Minibinder variants against the CinA N-terminal domain

The binder covered an exposed strand edge and a neighboring helical patch on its target, the CinA N-terminal domain (molybdopterin binding motif) from Lactobacillaceae. The first strand of the 80-residue minibinder paired with that edge, while its second helix lay against the patch. Structures and outcomes alike were computed, so effects on binding are plausible estimates rather than measurements.

Target sequence: MDYQKLITKLNKQHLTITAVESLTGGTFQSELVKVPEAGNTYLGGFITYATESKSKILGISEEFVDQYGVVGKLPATEMAIHARQILDTDISISFTGAAGPDKLEGYPVGTVFIGIADRRQSSAHEYHFNGDSSEIVTQACQQGIDLLLNY

Starting binder: GRIYAPSNVKSVYFVNENPKGDIEVYEVLNKAPKLEDVVEGKIPEEVLALARIYKKHYNAKRVFVVFVYDGKYHIYEVEL

Predicted starting complex, target first:
Amino acid sequence: MDYQKLITKLNKQHLTITAVESLTGGTFQSELVKVPEAGNTYLGGFITYATESKSKILGISEEFVDQYGVVGKLPATEMAIHARQILDTDISISFTGAAGPDKLEGYPVGTVFIGIADRRQSSAHEYHFNGDSSEIVTQACQQGIDLLLNY
Amino acid sequence: GRIYAPSNVKSVYFVNENPKGDIEVYEVLNKAPKLEDVVEGKIPEEVLALARIYKKHYNAKRVFVVFVYDGKYHIYEVEL
Repeated sequence: MDYQKLITKLNKQHLTITAVESLTGGTFQSELVKVPEAGNTYLGGFITYATESKSKILGISEEFVDQYGVVGKLPATEMAIHARQILDTDISISFTGAAGPDKLEGYPVGTVFIGIADRRQSSAHEYHFNGDSSEIVTQACQQGIDLLLNY
Repeated sequence: GRIYAPSNVKSVYFVNENPKGDIEVYEVLNKAPKLEDVVEGKIPEEVLALARIYKKHYNAKRVFVVFVYDGKYHIYEVEL
């Protein structure tokens, strides 16, 4: 339902979107494409689950990853910017964080960063969700929808 | 674009291109600051450290830290 509202909004505005998912593993994009007419706005996207895939797929430099990691406001921003540039979409959204069972880069389990980029602006948002990895992923995807609906 | 912090986030970074084409960075702090820090413009060192990284990485011309307190935005330009 909320994914339907997003696709409807983007279609009305004639805007294209991509996504790049680390911790969410493709869940956001899988749900998005179930919406009829998603093909008018969603151009495809990326699943950069492993650290090195962020460099290999998105072109984020290995130096950046070594210095700043893959979880945080700056990595989320970079993921969104690079994804948008590769597909030349109007908007991109990125998901990175610690779904568990262990901490990641010092962040507690449930810490999720969601990045959004358009042609002139990007932003990164920090969230703390409770639950197991499946519940964290579900909450992250829902929060991503909410951010985009208010964009 | 619009600069804002949703009520359920601790902070938001924005990298924004203004109408002149200059890059500006905003760090919007929603829940952490003490009132005295907001009034005095006391910016935590971890905020400044990340702001320097953003300024350098995006070649930003100006950097701002924004405190959101009592529904109002308190904007401080930082010299980095």

At the start, binder Y13, V15 and E17 made backbone hydrogen bonds with target A124, S122 and R120. Binder I53, Y54, H57 and Y58 covered the patch around target Y68, L74 and E78. Each variant was built on and compared with the template, meaning the best design so far. All mutations were in the binder.

Variant 1. Y13L/N18L changed two strand residues. Y13 had rested against target K73 and paired with the A124 backbone, while N18 had no steady partner. The modelled interface improved greatly, and this became the template. L13 kept both contacts, L18 grazed target R120, and binder K10 gained a backbone hydrogen bond and a salt bridge with target E126, although binder Y54 lost its hydrogen bonds. The strand may have settled more fully along the edge, but neither leucine could be credited alone.

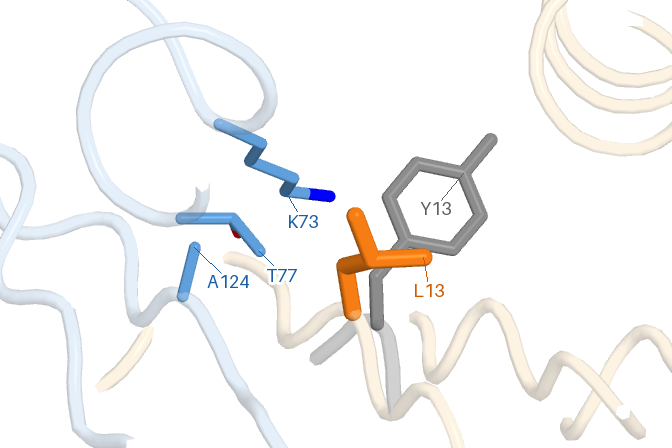
Y13L beside target K73, T77 and A124, with the old side chain gray, the new one orange and target residues blue. Here and below, any dashes link polar atoms that lie close in one sampled model; a bond that most other predictions lack is treated as absent in the text.

Variant 2. In N8Q/L18I, the original N8 had touched target Y127 and hydrogen-bonded to Q143, and L18 had brushed target R120. The pair was predicted to destabilize the complex severely. The binder could not be placed reliably, perhaps because the longer glutamine misaligned its amide or the branched isoleucine disturbed the strand's end.

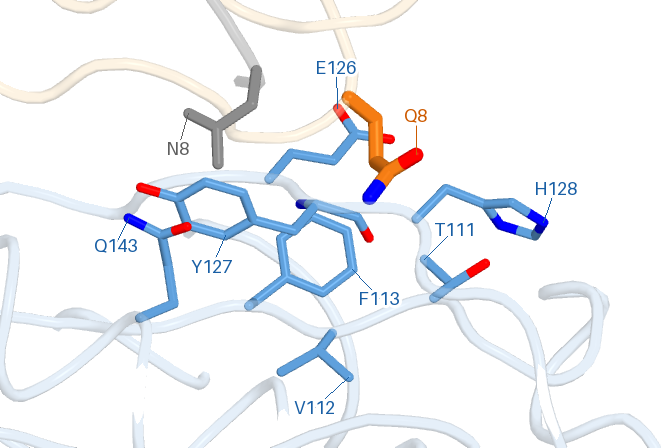
N8Q laid onto the template's pose, near target Y127, H128 and Q143.

Variant 3. I53K/H57E put charges on the helix, where I53 had contacted target Y68, and H57 had touched target F64 and L74 and hydrogen-bonded to E78. The modelled interface deteriorated sharply. The binder adopted a different pose, with neither new residue in steady contact. Lost hydrophobic packing and repulsion from target E78 were both plausible causes.

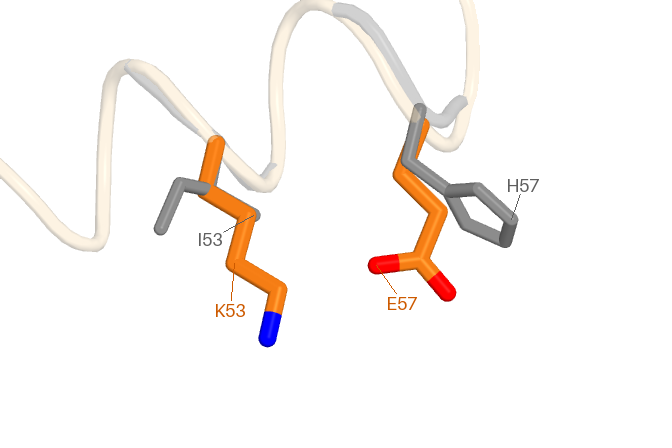
I53K/H57E with the old binder laid onto the new pose and no target residue close enough to draw.

Variant 4. V9L/N16A replaced a valine lying against target H125, E126 and Y127 and an asparagine hydrogen-bonded to target Q121. This was predicted to destabilize the complex. L9 still reached target H125 and Y127, but A16 only skimmed R120 and Q121. Binder R2 also lost its bond to target Q121, and binder N8 traded target Q143 for the H128 backbone. Weaker polar anchoring at both ends of the strand may have been responsible.

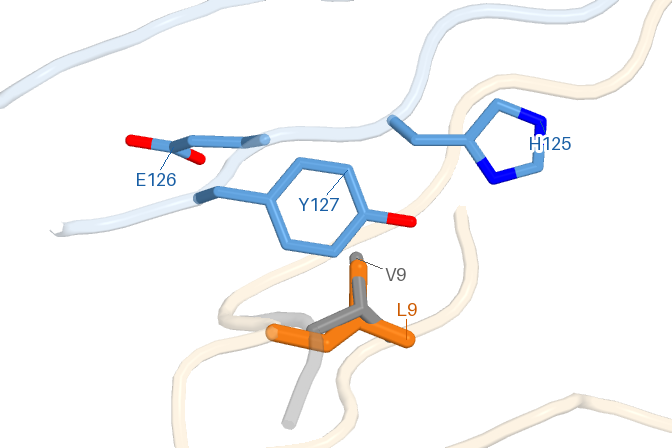
V9L beside target H125, E126 and Y127.

Variant 5. R2A/E17D altered residues that had bonded through their backbones to target Q121 and R120, respectively, with E17 also leaning on R120. A large predicted destabilization followed, leaving the binder's position uncertain. Backbone bonds need no particular side chain, so the contacts explained little, though the shorter aspartate may have packed less well.

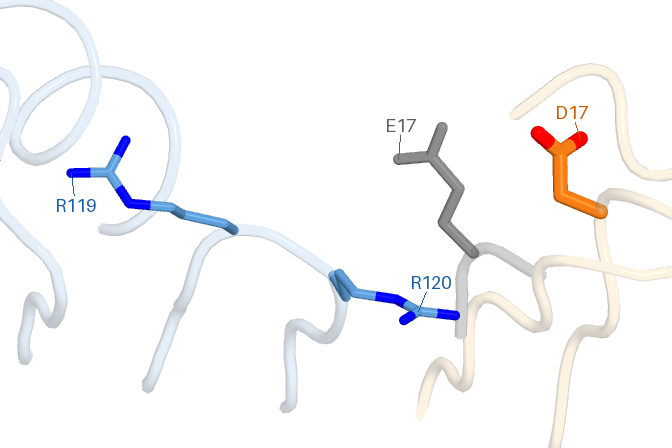
E17D laid onto the template's pose, beside target R119 and R120.

Variant 6. P6L/Y58E replaced a loop proline at the fringe of target Y127 and a tyrosine covering target L74 and T77. The modelled interface deteriorated greatly, and no dependable arrangement emerged. Glutamate probably suited neither the nonpolar surface nor nearby target E78, and losing proline may also have loosened the loop.

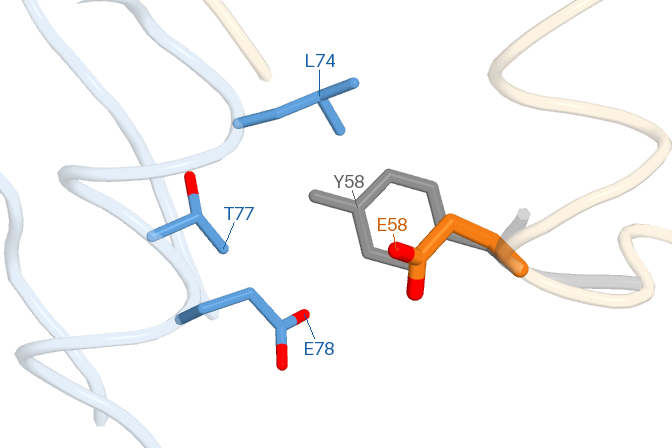
Y58E laid onto the template's pose, near target L74, T77 and E78.

Variant 7. P19V/Y58Q put a neutral amide in place of the same ring over target L74 and T77, and removed a proline that grazed target R120. It was predicted to destabilize the complex strongly, with no reliable docking. Charge alone therefore seemed an incomplete explanation at position 58, and loss of the ring a likelier one, although both variants also removed a proline.

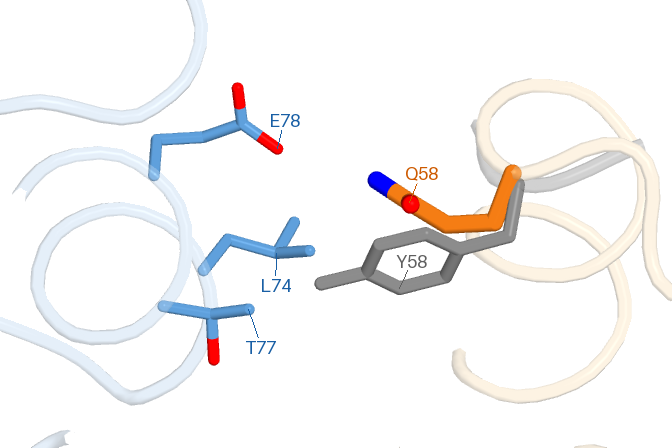
Y58Q laid onto the template's pose, near target L74, T77 and E78.

Variant 8. F14M/Y58F changed a phenylalanine lying on target Q121 and S123 and removed the hydroxyl from the ring over target L74 and T77. The pair was predicted to stabilize the complex and was carried forward in the template. F58 kept the ring's contacts, while M14 only brushed target S122 and S123. Binder Y4 gained packing against target L147 and N150 and a hydrogen bond to N150, whereas binder R2 and N16 lost their bonds to target Q121, and binder K10 its salt bridge. A nonpolar ring apparently sufficed, though either mutation could have produced the gain.

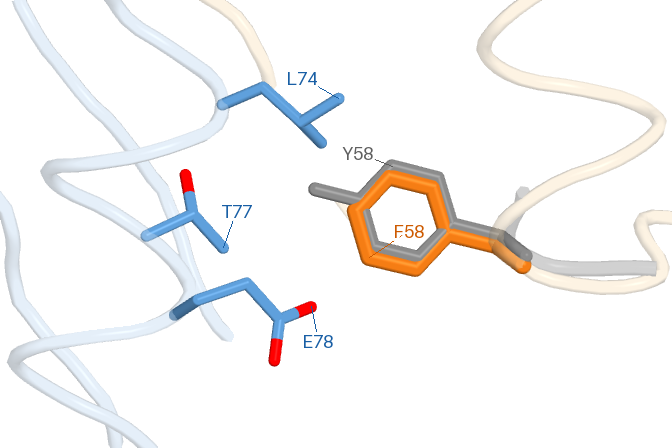
Y58F beside target L74, T77 and E78.

Variant 9. V9L/I53E altered the valine against target H125 and Y127 and the isoleucine against target Y68. The modelled interface deteriorated severely, and the binder found no clear position. Both sites had appeared in earlier setbacks, consistent with a preference for valine at 9 and a nonpolar residue at 53.

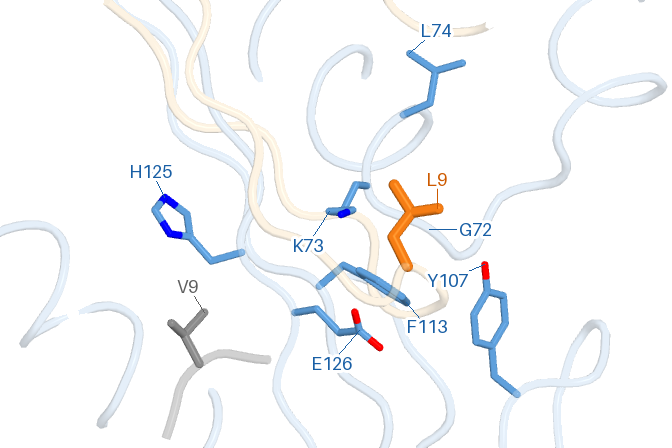
V9L laid onto the template's pose, with target K73, F113, H125 and E126.

Variant 10. In V12Q/L13I, V12 had contacted target H125, and L13 had lain against target K73 while pairing with A124. The prediction was a much less stable complex of uncertain geometry. Added polarity at 12 or branching next to the backbone at 13 may have spoiled the strand's fit.

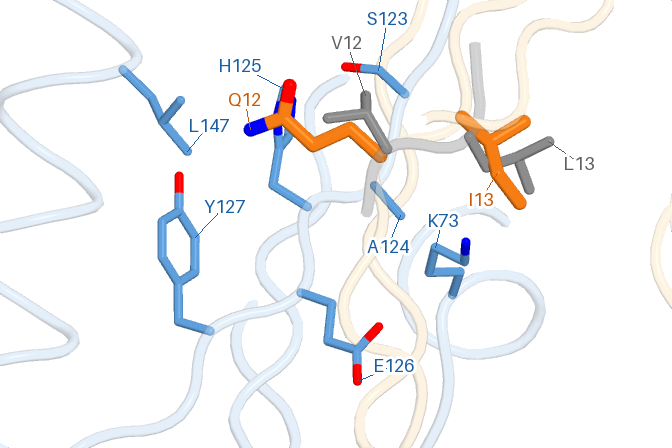
V12Q/L13I laid onto the template's pose, near target K73, A124 and H125.

Variant 11. V9Y/F58I enlarged the residue against target H125 and Y127 and shrank the one over target L74 and T77. Together they were predicted to destabilize the complex greatly. Y9 retained only target Y127, I58 retained only target L74, and binder Y4 lost its contacts. Neither replacement seemed shaped to span both of its predecessor's partners.

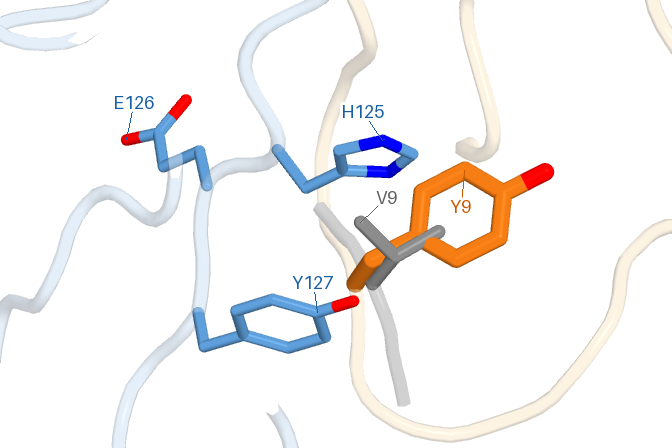
V9Y beside target H125, E126 and Y127.

Variant 12. K10E/L13Y reversed a charge lying against target E126 and H128 and restored tyrosine beside target K73 and A124. The modelled interface deteriorated sharply. E10 kept the lysine's contacts and Y13 its backbone pairing, but packing on target K73 was lost at 13, and binder F58 left target T77. Repulsion from target E126 or a poorer fit of tyrosine could have accounted for this.

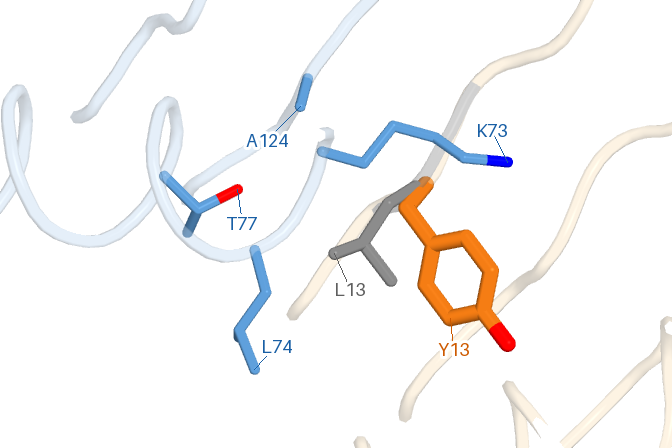
L13Y beside target K73, L74, T77 and A124.

Variant 13. N8L/V12Y replaced the asparagine contacting target Y127 and Q143 and the valine on target H125. Predicted stability fell steeply, and the binding geometry was unresolved. Leucine's side chain could not supply the hydrogen bond to Q143, and tyrosine may have crowded H125.

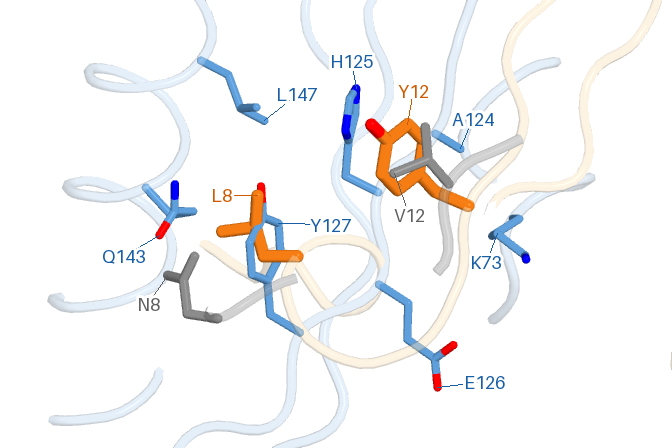
N8L/V12Y laid onto the template's pose, near target H125, Y127 and Q143.

Variant 14. S11T/Y54A changed a serine hydrogen-bonded to target K73 and E126 and a tyrosine resting on target L74. The mutations were predicted to destabilize the complex heavily, and no trustworthy placement remained. Threonine kept a hydroxyl but may have been cramped by its extra methyl, while alanine probably left L74 less covered.

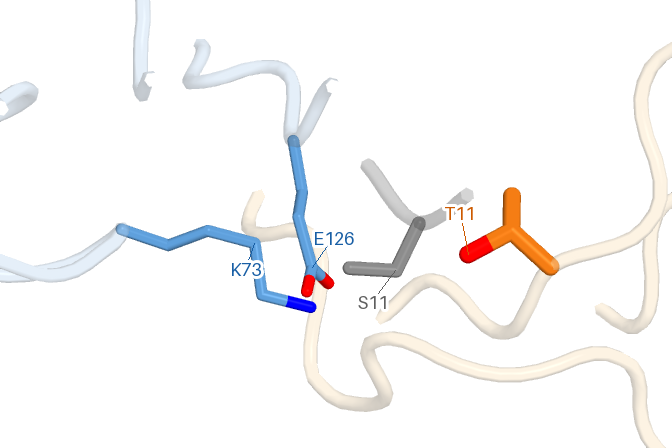
S11T laid onto the template's pose, beside target K73 and E126.

Variant 15. V9I/F58W enlarged two hydrophobic residues, one against target H125 and Y127, the other over target L74 and T77. The modelled interface deteriorated. Both replacements kept their partners, but binder N8, K10 and Y54 lost packing on target Y127, H128 and L74, respectively. The added bulk may have nudged these neighbors away.

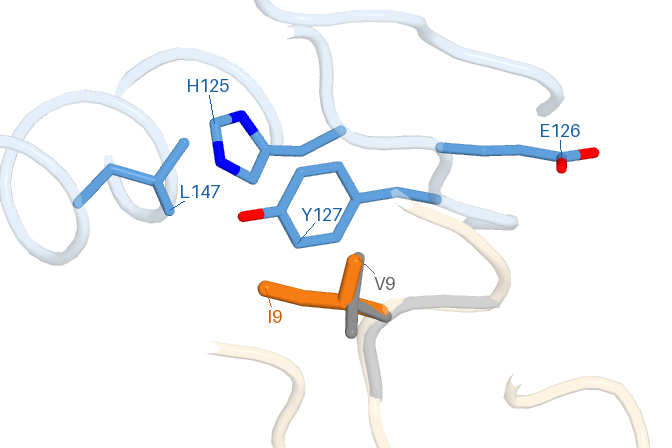
V9I beside target H125, Y127 and L147.

Variant 16. Y4E/N8G changed the loop, where Y4 had engaged target L147 and N150, and N8 target Y127 and Q143. The complex was predicted to be far less stable, with no well-defined binding mode. Losing both the ring and the amide probably released the loop, and glycine may have added flexibility.

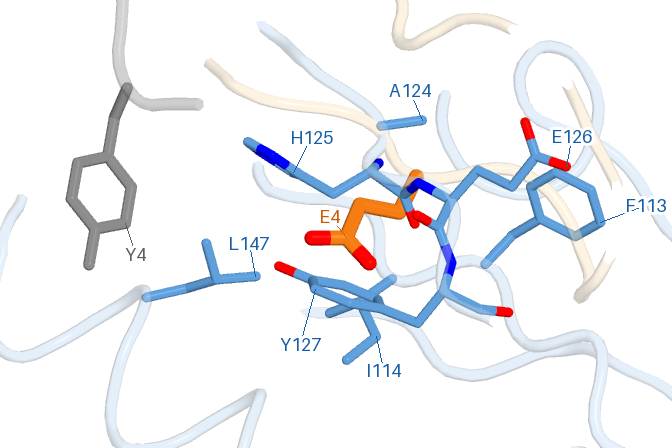
Y4E laid onto the template's pose, with target H125, Y127 and L147.

Variant 17. V9Q/H57F replaced the valine on target H125 and Y127 and the histidine contacting target F64, L74 and E78. The modelled interface deteriorated greatly, leaving the binder's location in doubt. Phenylalanine offered a ring but no hydrogen bond for E78, and glutamine was probably a poor substitute for compact valine.

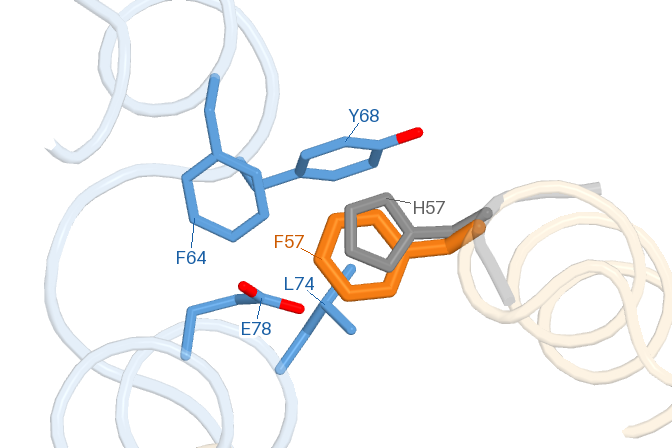
H57F laid onto the template's pose, near target F64, Y68, L74 and E78.

Variant 18. L13I/K31Q altered the leucine at target K73 and A124 and a loop lysine salt-bridged to target E126. Strong destabilization was predicted, and the partners could not be docked with confidence. Isoleucine at 13 had now featured in two large setbacks, though here the lost positive charge could have mattered as much.

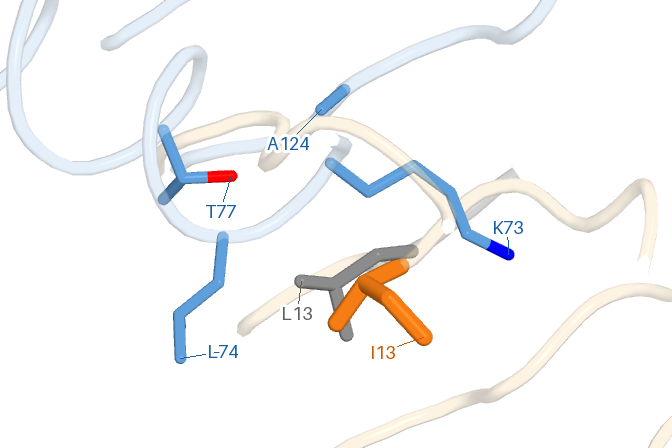
L13I laid onto the template's pose, near target K73, T77 and A124.

Variant 19. K10V/H57Y replaced the lysine along target E126 and H128 and the histidine among target F64, L74 and E78. The modelled interface deteriorated severely, with no convincing placement. Valine removed a positive charge near E126, and tyrosine may have been too long to reproduce histidine's bond to E78.

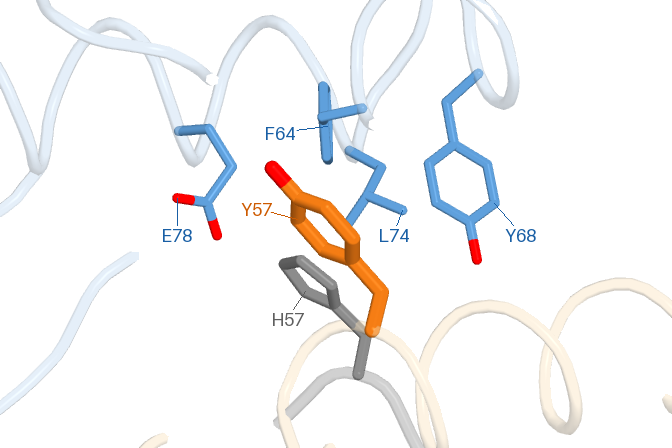
H57Y laid onto the template's pose, near target F64, Y68, L74 and E78.

The best design was variant 8, carrying Y13L/F14M/N18L/Y58F. Its interface was modelled with confidence, and its complex was predicted to be far more stable than the starting one.

Final binder: GRIYAPSNVKSVLMVNELPKGDIEVYEVLNKAPKLEDVVEGKIPEEVLALARIYKKHFNAKRVFVVFVYDGKYHIYEVEL

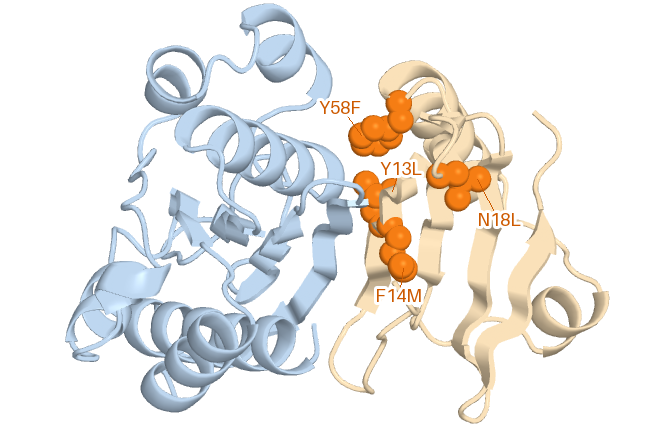
The final complex, with the target pale blue, the binder pale orange and side chains that differ from the start as orange spheres.

Because mutations came in pairs, preferences at single positions remained inferences. Overall, the predictions favored a binder strand whose residues 10, 11, 13, 15 and 17 paired with the target backbone from E126 to R120. They favored compact valines at 9 and 12 against target H125, and leucine over tyrosine or isoleucine at 13. Around target K73 and E126, the best design placed a small hydroxyl at 11, lysines at 10 and 31, and a glutamate at 27 that formed a salt bridge with K73. In the loop, binder Y4 and N8 combined packing with hydrogen bonds to target N150 and Q143.

On the binder helix, the predictions favored nonpolar I53 against target Y68, aromatic Y54 and F58 over target L74, and histidine at 57 to both pack and bond with target E78. They disfavored variants that put acidic residues near target E78 or E126, charge at 53, extra bulk at 9, 12 or 57, or either tryptophan or a nonaromatic side chain at 58.